The target is a nuclease from Sphingobacterium.

Target sequence: MRTFLISLLLFCSLCACESIQGFQQYVQVASDFPQQQEELGEFVRVASYIDGDTFWAIRADSTRMKIRLIGIDAPETKTVFNKKKHPYGAVSKAYLTEVLSKSPSVSLKFDVDSLDRYGRTLAYVFLEDGTFLNELMLRKGHAMTMTIPPNVKHQELLLAAQREARENGRGLWKEN

Starting binder sequence: MSKNEKIKFDKDELSEEDFEEYLDIKNKFFYNMVKTGKPSGDEKEMEEIKQEYLKKMDELFERAWKKKQAKQ

Predicted starting complex, target first:
């Protein structure tokens, strides 16, 4: 059923993924209750994947944004072939892609700085099922912690996730 | 590193030479972290590797940005 909402003006001209009903409903609910919006975070639609810590998203107003996962760093997707036979960047990207493919939208929560020096949006990313993506990437060994002040809100949680991956030989921490 | 938060200078704007240096720095970071952190590495040493990585990246992007400004 098509919902006729004033917020539909945000989708009318450019959105190739029109009619994502959950995203439209989330935007309407969030705009009606500012306090609820803060608790839920900013909901955005996943558009495409760049590497294991960065992906493209689209806001409710149809603007595109490059999302960078706070507190983690993944191997680059472009490999330096002269020094490595196995491209860890592709492995991390594939994992991020697989996880995000099951969550067409995500909720963004911010720390002190919401932009990095490259103009990317710095976020803690939560899937529709509540999964904390930044922590998951570390816990499965597909990224390493990279805490950059002042964005330290979840530093201890992210360090613990990495320690678990290291101690259990997951992903990047497997014996090679 | 906090000073660089105001500079909107993307890795995609690096020259080919600077981008290859970027990749080398990043790949060495991941190799050194894995070597030091397995099976249960010294977390102080891992932090030192992170700080050296950040320093090298700052220096690279500062040089690249200055080269771009000098051409304007």
């Amino acid at each position: 059923m098509r919902t006729f909402l004033i917020s539909l003006l945000l989708f009318c001209s450019l959105c190739a993924c029109e009619s994502i009903q959950g995203f439209q409903q989330y935007v309407q609910v969030a705009s009606d209750f500012p306090q609820q919006q803060e608790e839920l975070g900013e909901f955005v639609r996943v558009a495409s994947y760049i590497d294991g810590d960065t992906f493209w998203a689209i806001r409710a107003d149809s603007t595109r944004m490059k999302i960078r996962l706070i507190g983690i760093d993944a191997p680059e997707t472009k490999t330096v072939f002269n020094k490595k036979k196995h491209p860890y960047g592709a492995v991390s990207k594939a994992y991020l892609t697989e996880v995000l493919s099951k969550s067409p939208s995500v909720s963004l929560k911010f720390d002190v700085d919401s932009l990095d020096r490259y103009g990317r949006t710095l976020a803690y990313v939560f899937l529709e099922d509540g999964t904390f993506l930044n922590e998951l990437m570390l816990r499965k060994g597909h990224a390493m912690t990279m805490t950059i002040p002042p964005n330290v809100k979840h530093q201890e949680l992210l360090l613990a996730a990495q320690r678990e991956a290291r101690e259990n030989g997951r992903g990047l921490w497997k014996e090679n | 590193m906090s000073k660089n938060e105001k500079i909107k200078f993307d890795k995609d704007e690096l020259s080919e030479e600077d981008f290859e240096e970027y990749l080398d720095i990043k790949n060495k970071f991941f190799y050194n972290m894995v070597k030091t952190g397995k099976p249960s590495g010294d977390e102080k040493e891992m932090e030192e590797i992170k700080q050296e990585y950040l320093k090298k990246m700052d220096e690279l992007f500062e040089r690249a940005w200055k080269k771009k400004q000098a051409k304007q």

All structures and binding effects described here were computed, not measured.

The binder mutations K38L/K50Q were predicted to enhance affinity, and this variant became the current lead. In the first helix, L38 kept lysine's contact with target W173 and traded a hydrogen bond to the K174 backbone for contact with E175. In the second, Q50 still hydrogen-bonded to the target's T145 backbone. Removing charge beside a largely nonpolar surface may have helped, though neither mutation was tested alone.

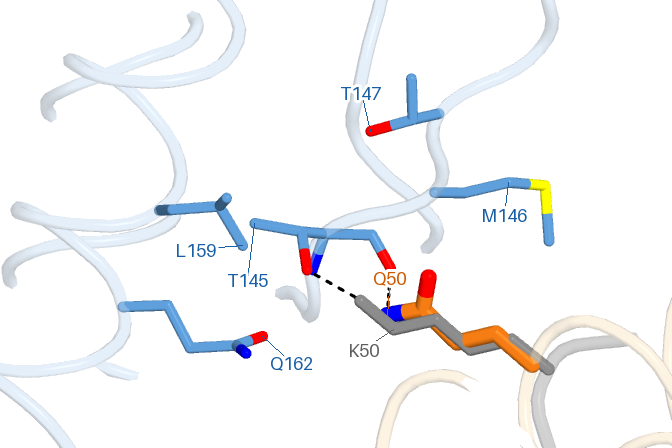
K50Q near target T145, M146 and T147, with the old side chain in gray, the new one in orange and target residues in blue. Here and below, any dashes link polar atoms that lie close in one sampled model; a bond that most other predictions lack is treated as absent in the text.

The L23R/N27H variant's predicted affinity was about unchanged. R23 left target E76 and T79 for V80, while H27 settled against H86, which asparagine had only grazed. Binder Y22 and K26 lost their bonds to E76, so gains and losses may have cancelled. The lead stayed.

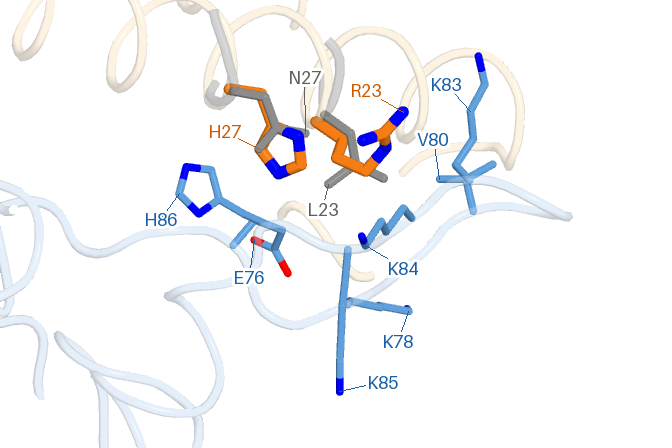
L23R/N27H near target E76, V80, K84 and H86.

With F29I, the models left the current lead as the better binder. The phenylalanine, in the first helix, had only brushed target D73 and T145, and isoleucine made no lasting contact. Salt bridges from binder K26 to target E76 and binder D58 to target R117 disappeared, suggesting an indirect effect.

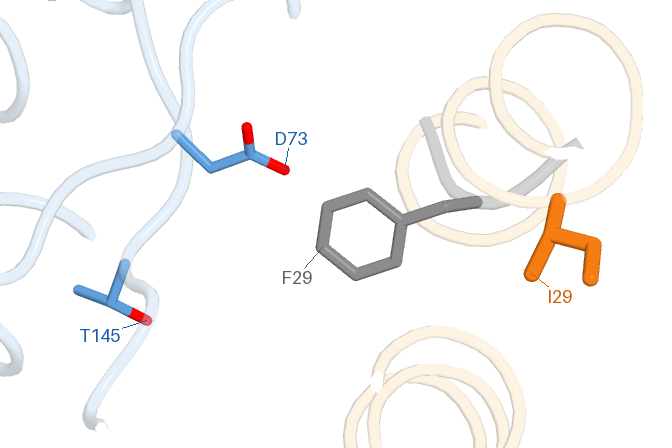
F29I near target D73 and T145.

The computed effect of M33Q/M46F on binding was negative. Q33 still touched target M144 but put a polar amide against a nonpolar side chain. F46 kept target W173 and lost R166, both of which the flexible methionine had reached. Either change could have been responsible.

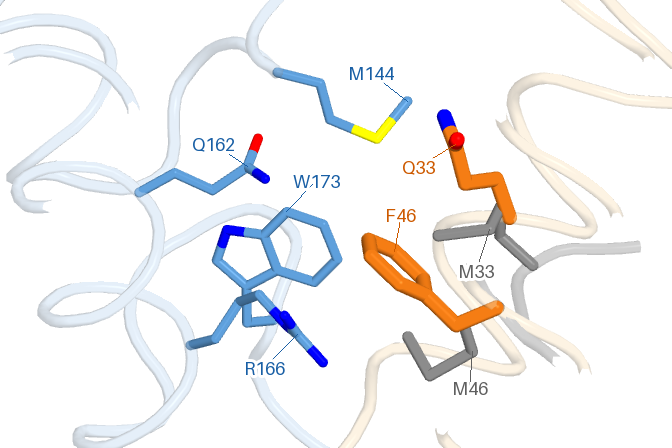
M33Q/M46F near target M144, R166 and W173, with the old binder laid onto the new pose.

Owing to K8G, the modelled complex strengthened, making this the current lead. The lysine, in the binder's N-terminal loop, had rested against target R117, whereas glycine formed a backbone-to-backbone hydrogen bond with Y118. Glycine's flexibility probably let the loop fit more closely, and it removed a positive charge beside an arginine. Binder N27 also gained a hydrogen bond to the target's K84 backbone, and binder F30 reached H86.

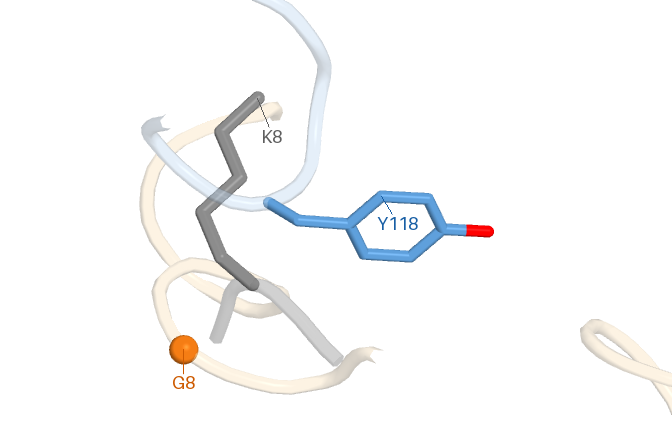
K8G near target Y118, with the old binder laid onto the new pose.

F29N was predicted to be affinity-neutral and was not kept. Like isoleucine, asparagine made no stable target contact, and the salt bridge from binder K26 to target E76 again vanished. That loss therefore could not by itself explain the cost of F29I, and the contacts left the difference unresolved.

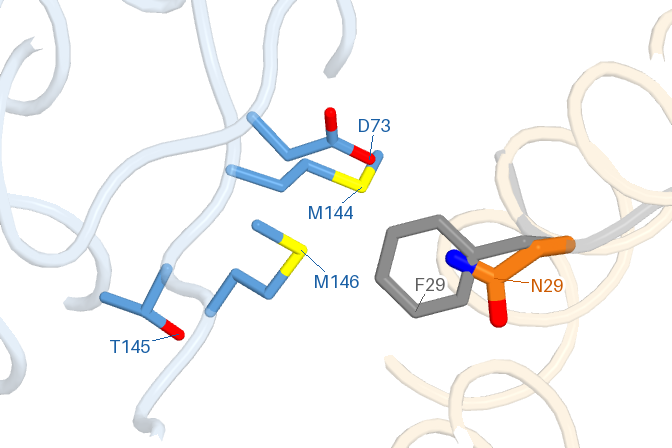
F29N near target D73, M144 and T145.

The K6R/I7L variant maintained the lead's predicted affinity without displacing it. Both new loop residues formed backbone hydrogen bonds with target R117, and R6 also lay against R117 and Y118. However, arginine preserved the positive charge beside R117, which may have offset the closer fit.

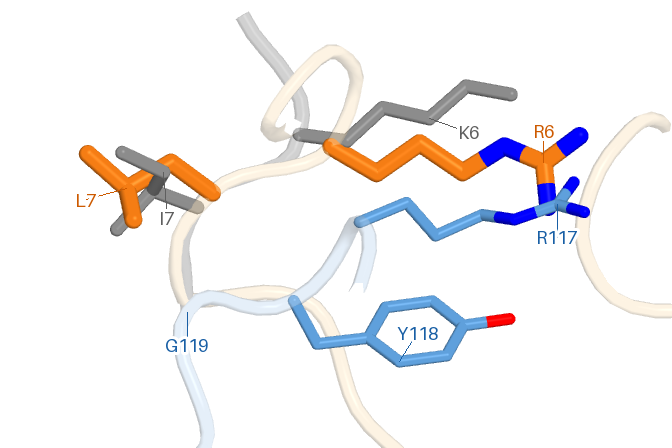
K6R/I7L near target R117, Y118 and G119.

With D10I/M46Q, the current lead was expected to remain by far the better binder. I10 touched target Y118 and R120 but could not replace aspartate's salt bridge with K66. Q46 hydrogen-bonded to target R166 but left W173, as did binder V34 and L38. Both the lost charge pair and the uncovered tryptophan were plausible causes.

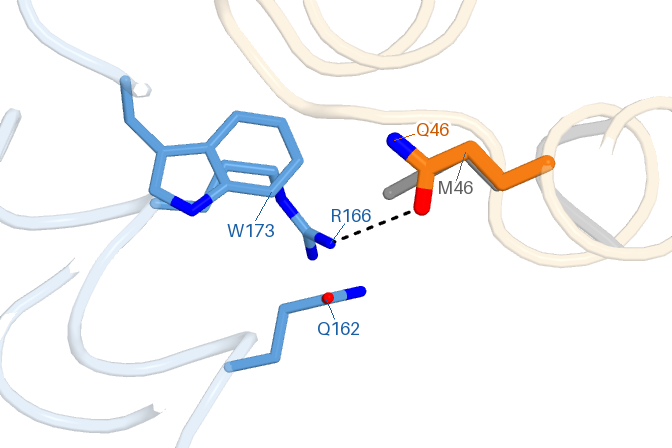
M46Q near target Q162, R166 and W173.

The predicted effect of F30Y/F61Y was neutral, so the lead stood. Y30 kept phenylalanine's contacts, including target P75, M144 and L172, and added hydrogen bonds to D73 and the A74 backbone. Y61 largely withdrew from target Y118. A buried hydroxyl must give up its bonds to water, so the new bonds may have brought little net gain.

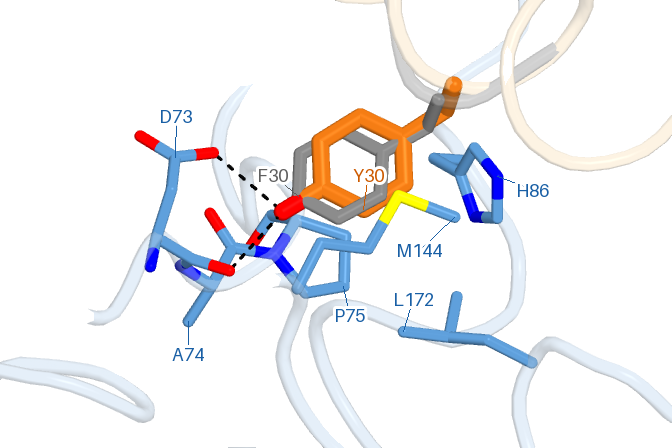
F30Y near target D73, A74, P75, H86, M144 and L172.

With K3Y/V34F, the modelled complex held together much as before, and the lead was unchanged. K3 had been marginal near target D113 and R117, and tyrosine found no steady partner. F34 extended valine's contact with target W173 to K174 and E175, suggesting room for a larger side chain but no clear reward.

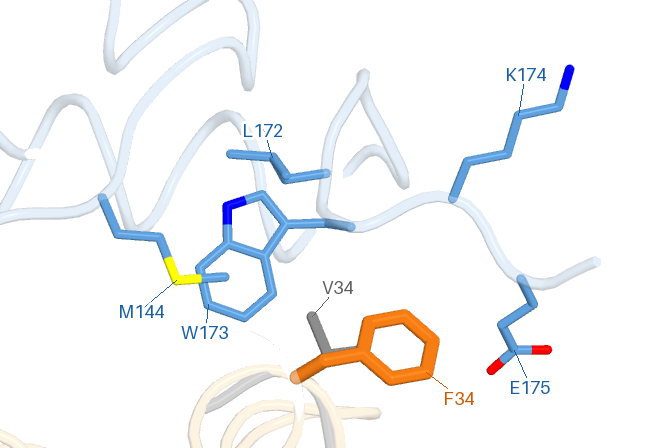
V34F near target W173, K174 and E175.

K26R/F61W was predicted to reduce affinity sharply. R26 kept lysine's salt bridges to target D73 and E76 but lost contact with P75, while W61 added a hydrogen bond to Y118 and reached R117. Elsewhere, binder G8 and D10 lost target Y118, and binder K11 lost its salt bridge to D51. The bulkier side chains may have displaced the loop, though their separate roles were unclear.

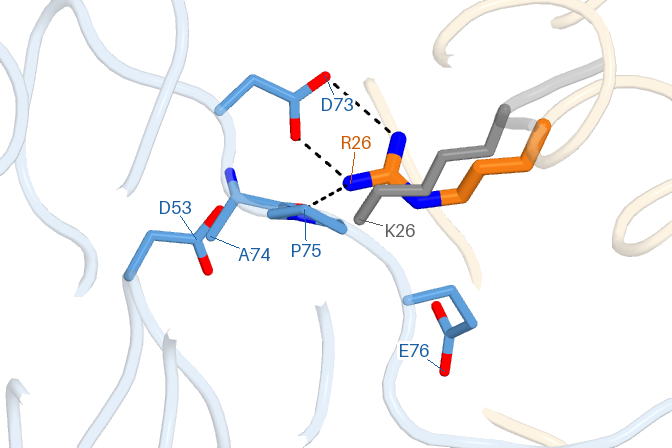
K26R near target D73, A74, P75 and E76.

The I7L variant's computed affinity stayed level, and it was not carried forward. Leucine, like isoleucine, only skimmed target R117 and Y118, now along with G119. Swapping similar nonpolar side chains at such a light contact apparently mattered little.

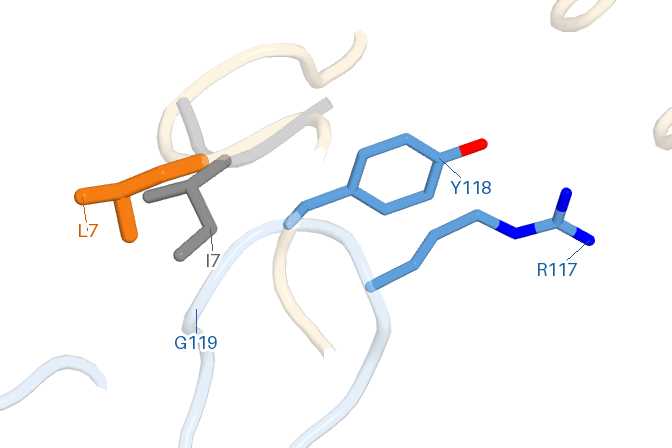
I7L near target R117, Y118 and G119.

With G37D, the current lead was again predicted to be the better binder. Glycine had sat just within reach of target R166 and W173. Aspartate formed no salt bridge with that arginine or any other steady contact, and neighboring binder L38 lost W173. There may have been too little room for a side chain.

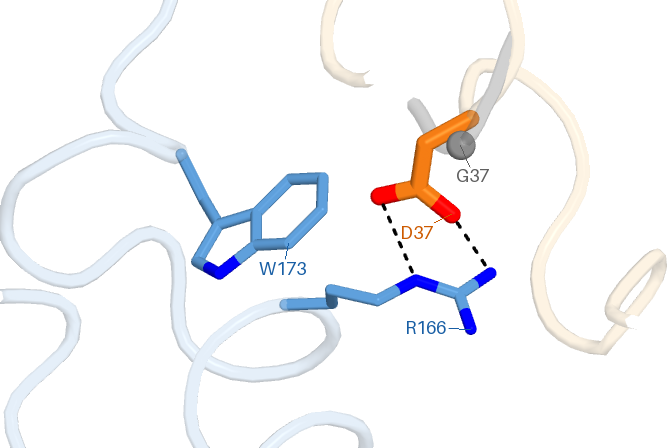
G37D near target R166 and W173.

The modelled effect of K11R/Y53W was neutral, leaving the lead in place. R11 preserved the salt bridges to target D51 and E76 but approached the like-charged K78. W53 exchanged tyrosine's hydrogen bond to target D73 for contact with M146. New contacts, including a salt bridge from binder D12 to target K66, may have balanced the loss of binder G8's backbone bond.

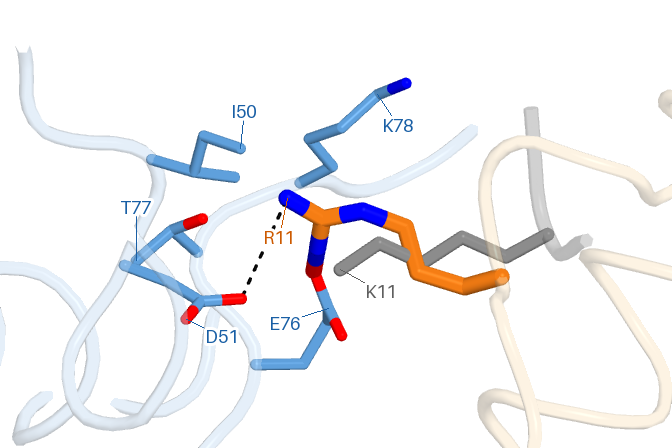
K11R near target D51, E76 and K78.

Owing to M33V, the predicted complex weakened greatly. Valine still touched target M144, but binder V34 and L38 both came away from W173. Short, branched valine is less suited to a helix and may have shifted this part of the binder. Together with the earlier M33Q/M46F result, this suggested that position 33 needed a long, nonpolar side chain.

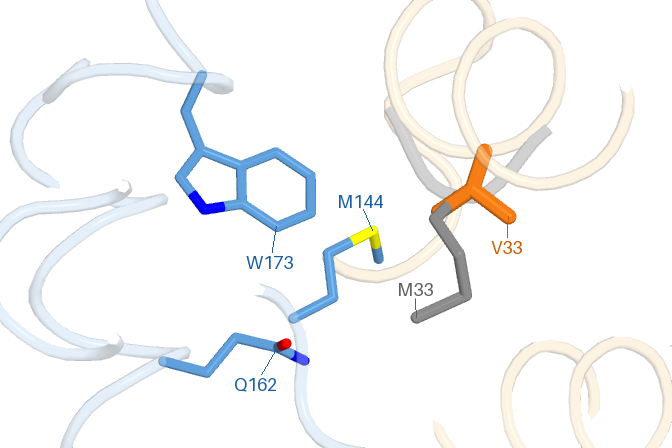
M33V near target M144, Q162 and W173.

M1L/P39E was predicted to enhance affinity and became the current lead. Neither position made steady target contact before or after. Binder E20 gained contact with target K83, while binder L38 lost W173, so the contacts did not explain the gain. Replacing a proline may have eased the first helix, but that mutation was not isolated.

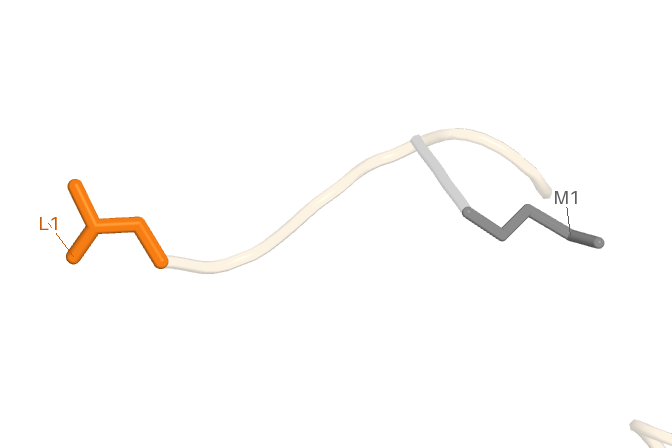
M1L, with the old binder laid onto the new pose and no target residue close enough to be drawn.

The best design overall carried M1L/K8G/K38L/P39E/K50Q. It was predicted to bind far better than the starting design, with a confidently modelled interface.

Final binder sequence: LSKNEKIGFDKDELSEEDFEEYLDIKNKFFYNMVKTGLESGDEKEMEEIQQEYLKKMDELFERAWKKKQAKQ

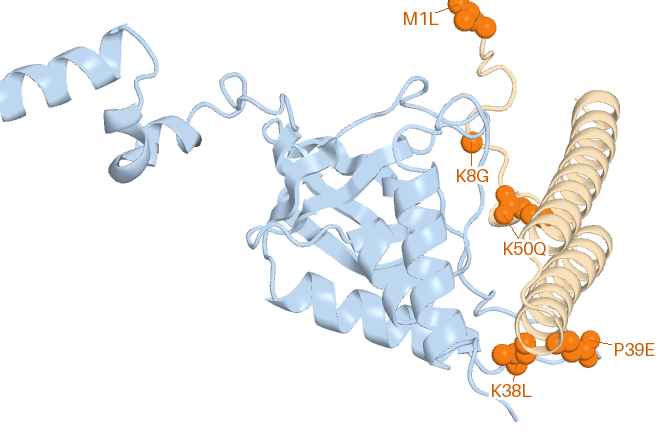
The final complex, with the target in pale blue, the binder in pale orange and side chains that differ from the start as orange spheres.

Against this target, the predictions favor nonpolar cover for M144, L172 and W173, supplied by an aromatic ring at binder position 30, methionines at 33 and 46, and a nonpolar residue at 34. They also favor glycine at binder position 8, where the backbone pairs with target Y118, and, as a pair, uncharged L38 and Q50.

Complementary charges complete the modelled interface. Binder K11 and K26 meet the acidic patch of target D51, D73 and E76, while binder D10 pairs with target K66, binder E43 with R163 and R166, and binder D58 and E62 with R117. Many of these were never varied, so their importance is inferred from the structure.

The predictions argue against valine at binder position 33, isoleucine at 29 and aspartate at 37. They also disfavor M33Q/M46F, D10I/M46Q and K26R/F61W, although the blame within each pair is uncertain. Extra hydrogen bonds or larger side chains did not reliably improve predicted binding, so each mutation is best judged by what happens across the whole interface.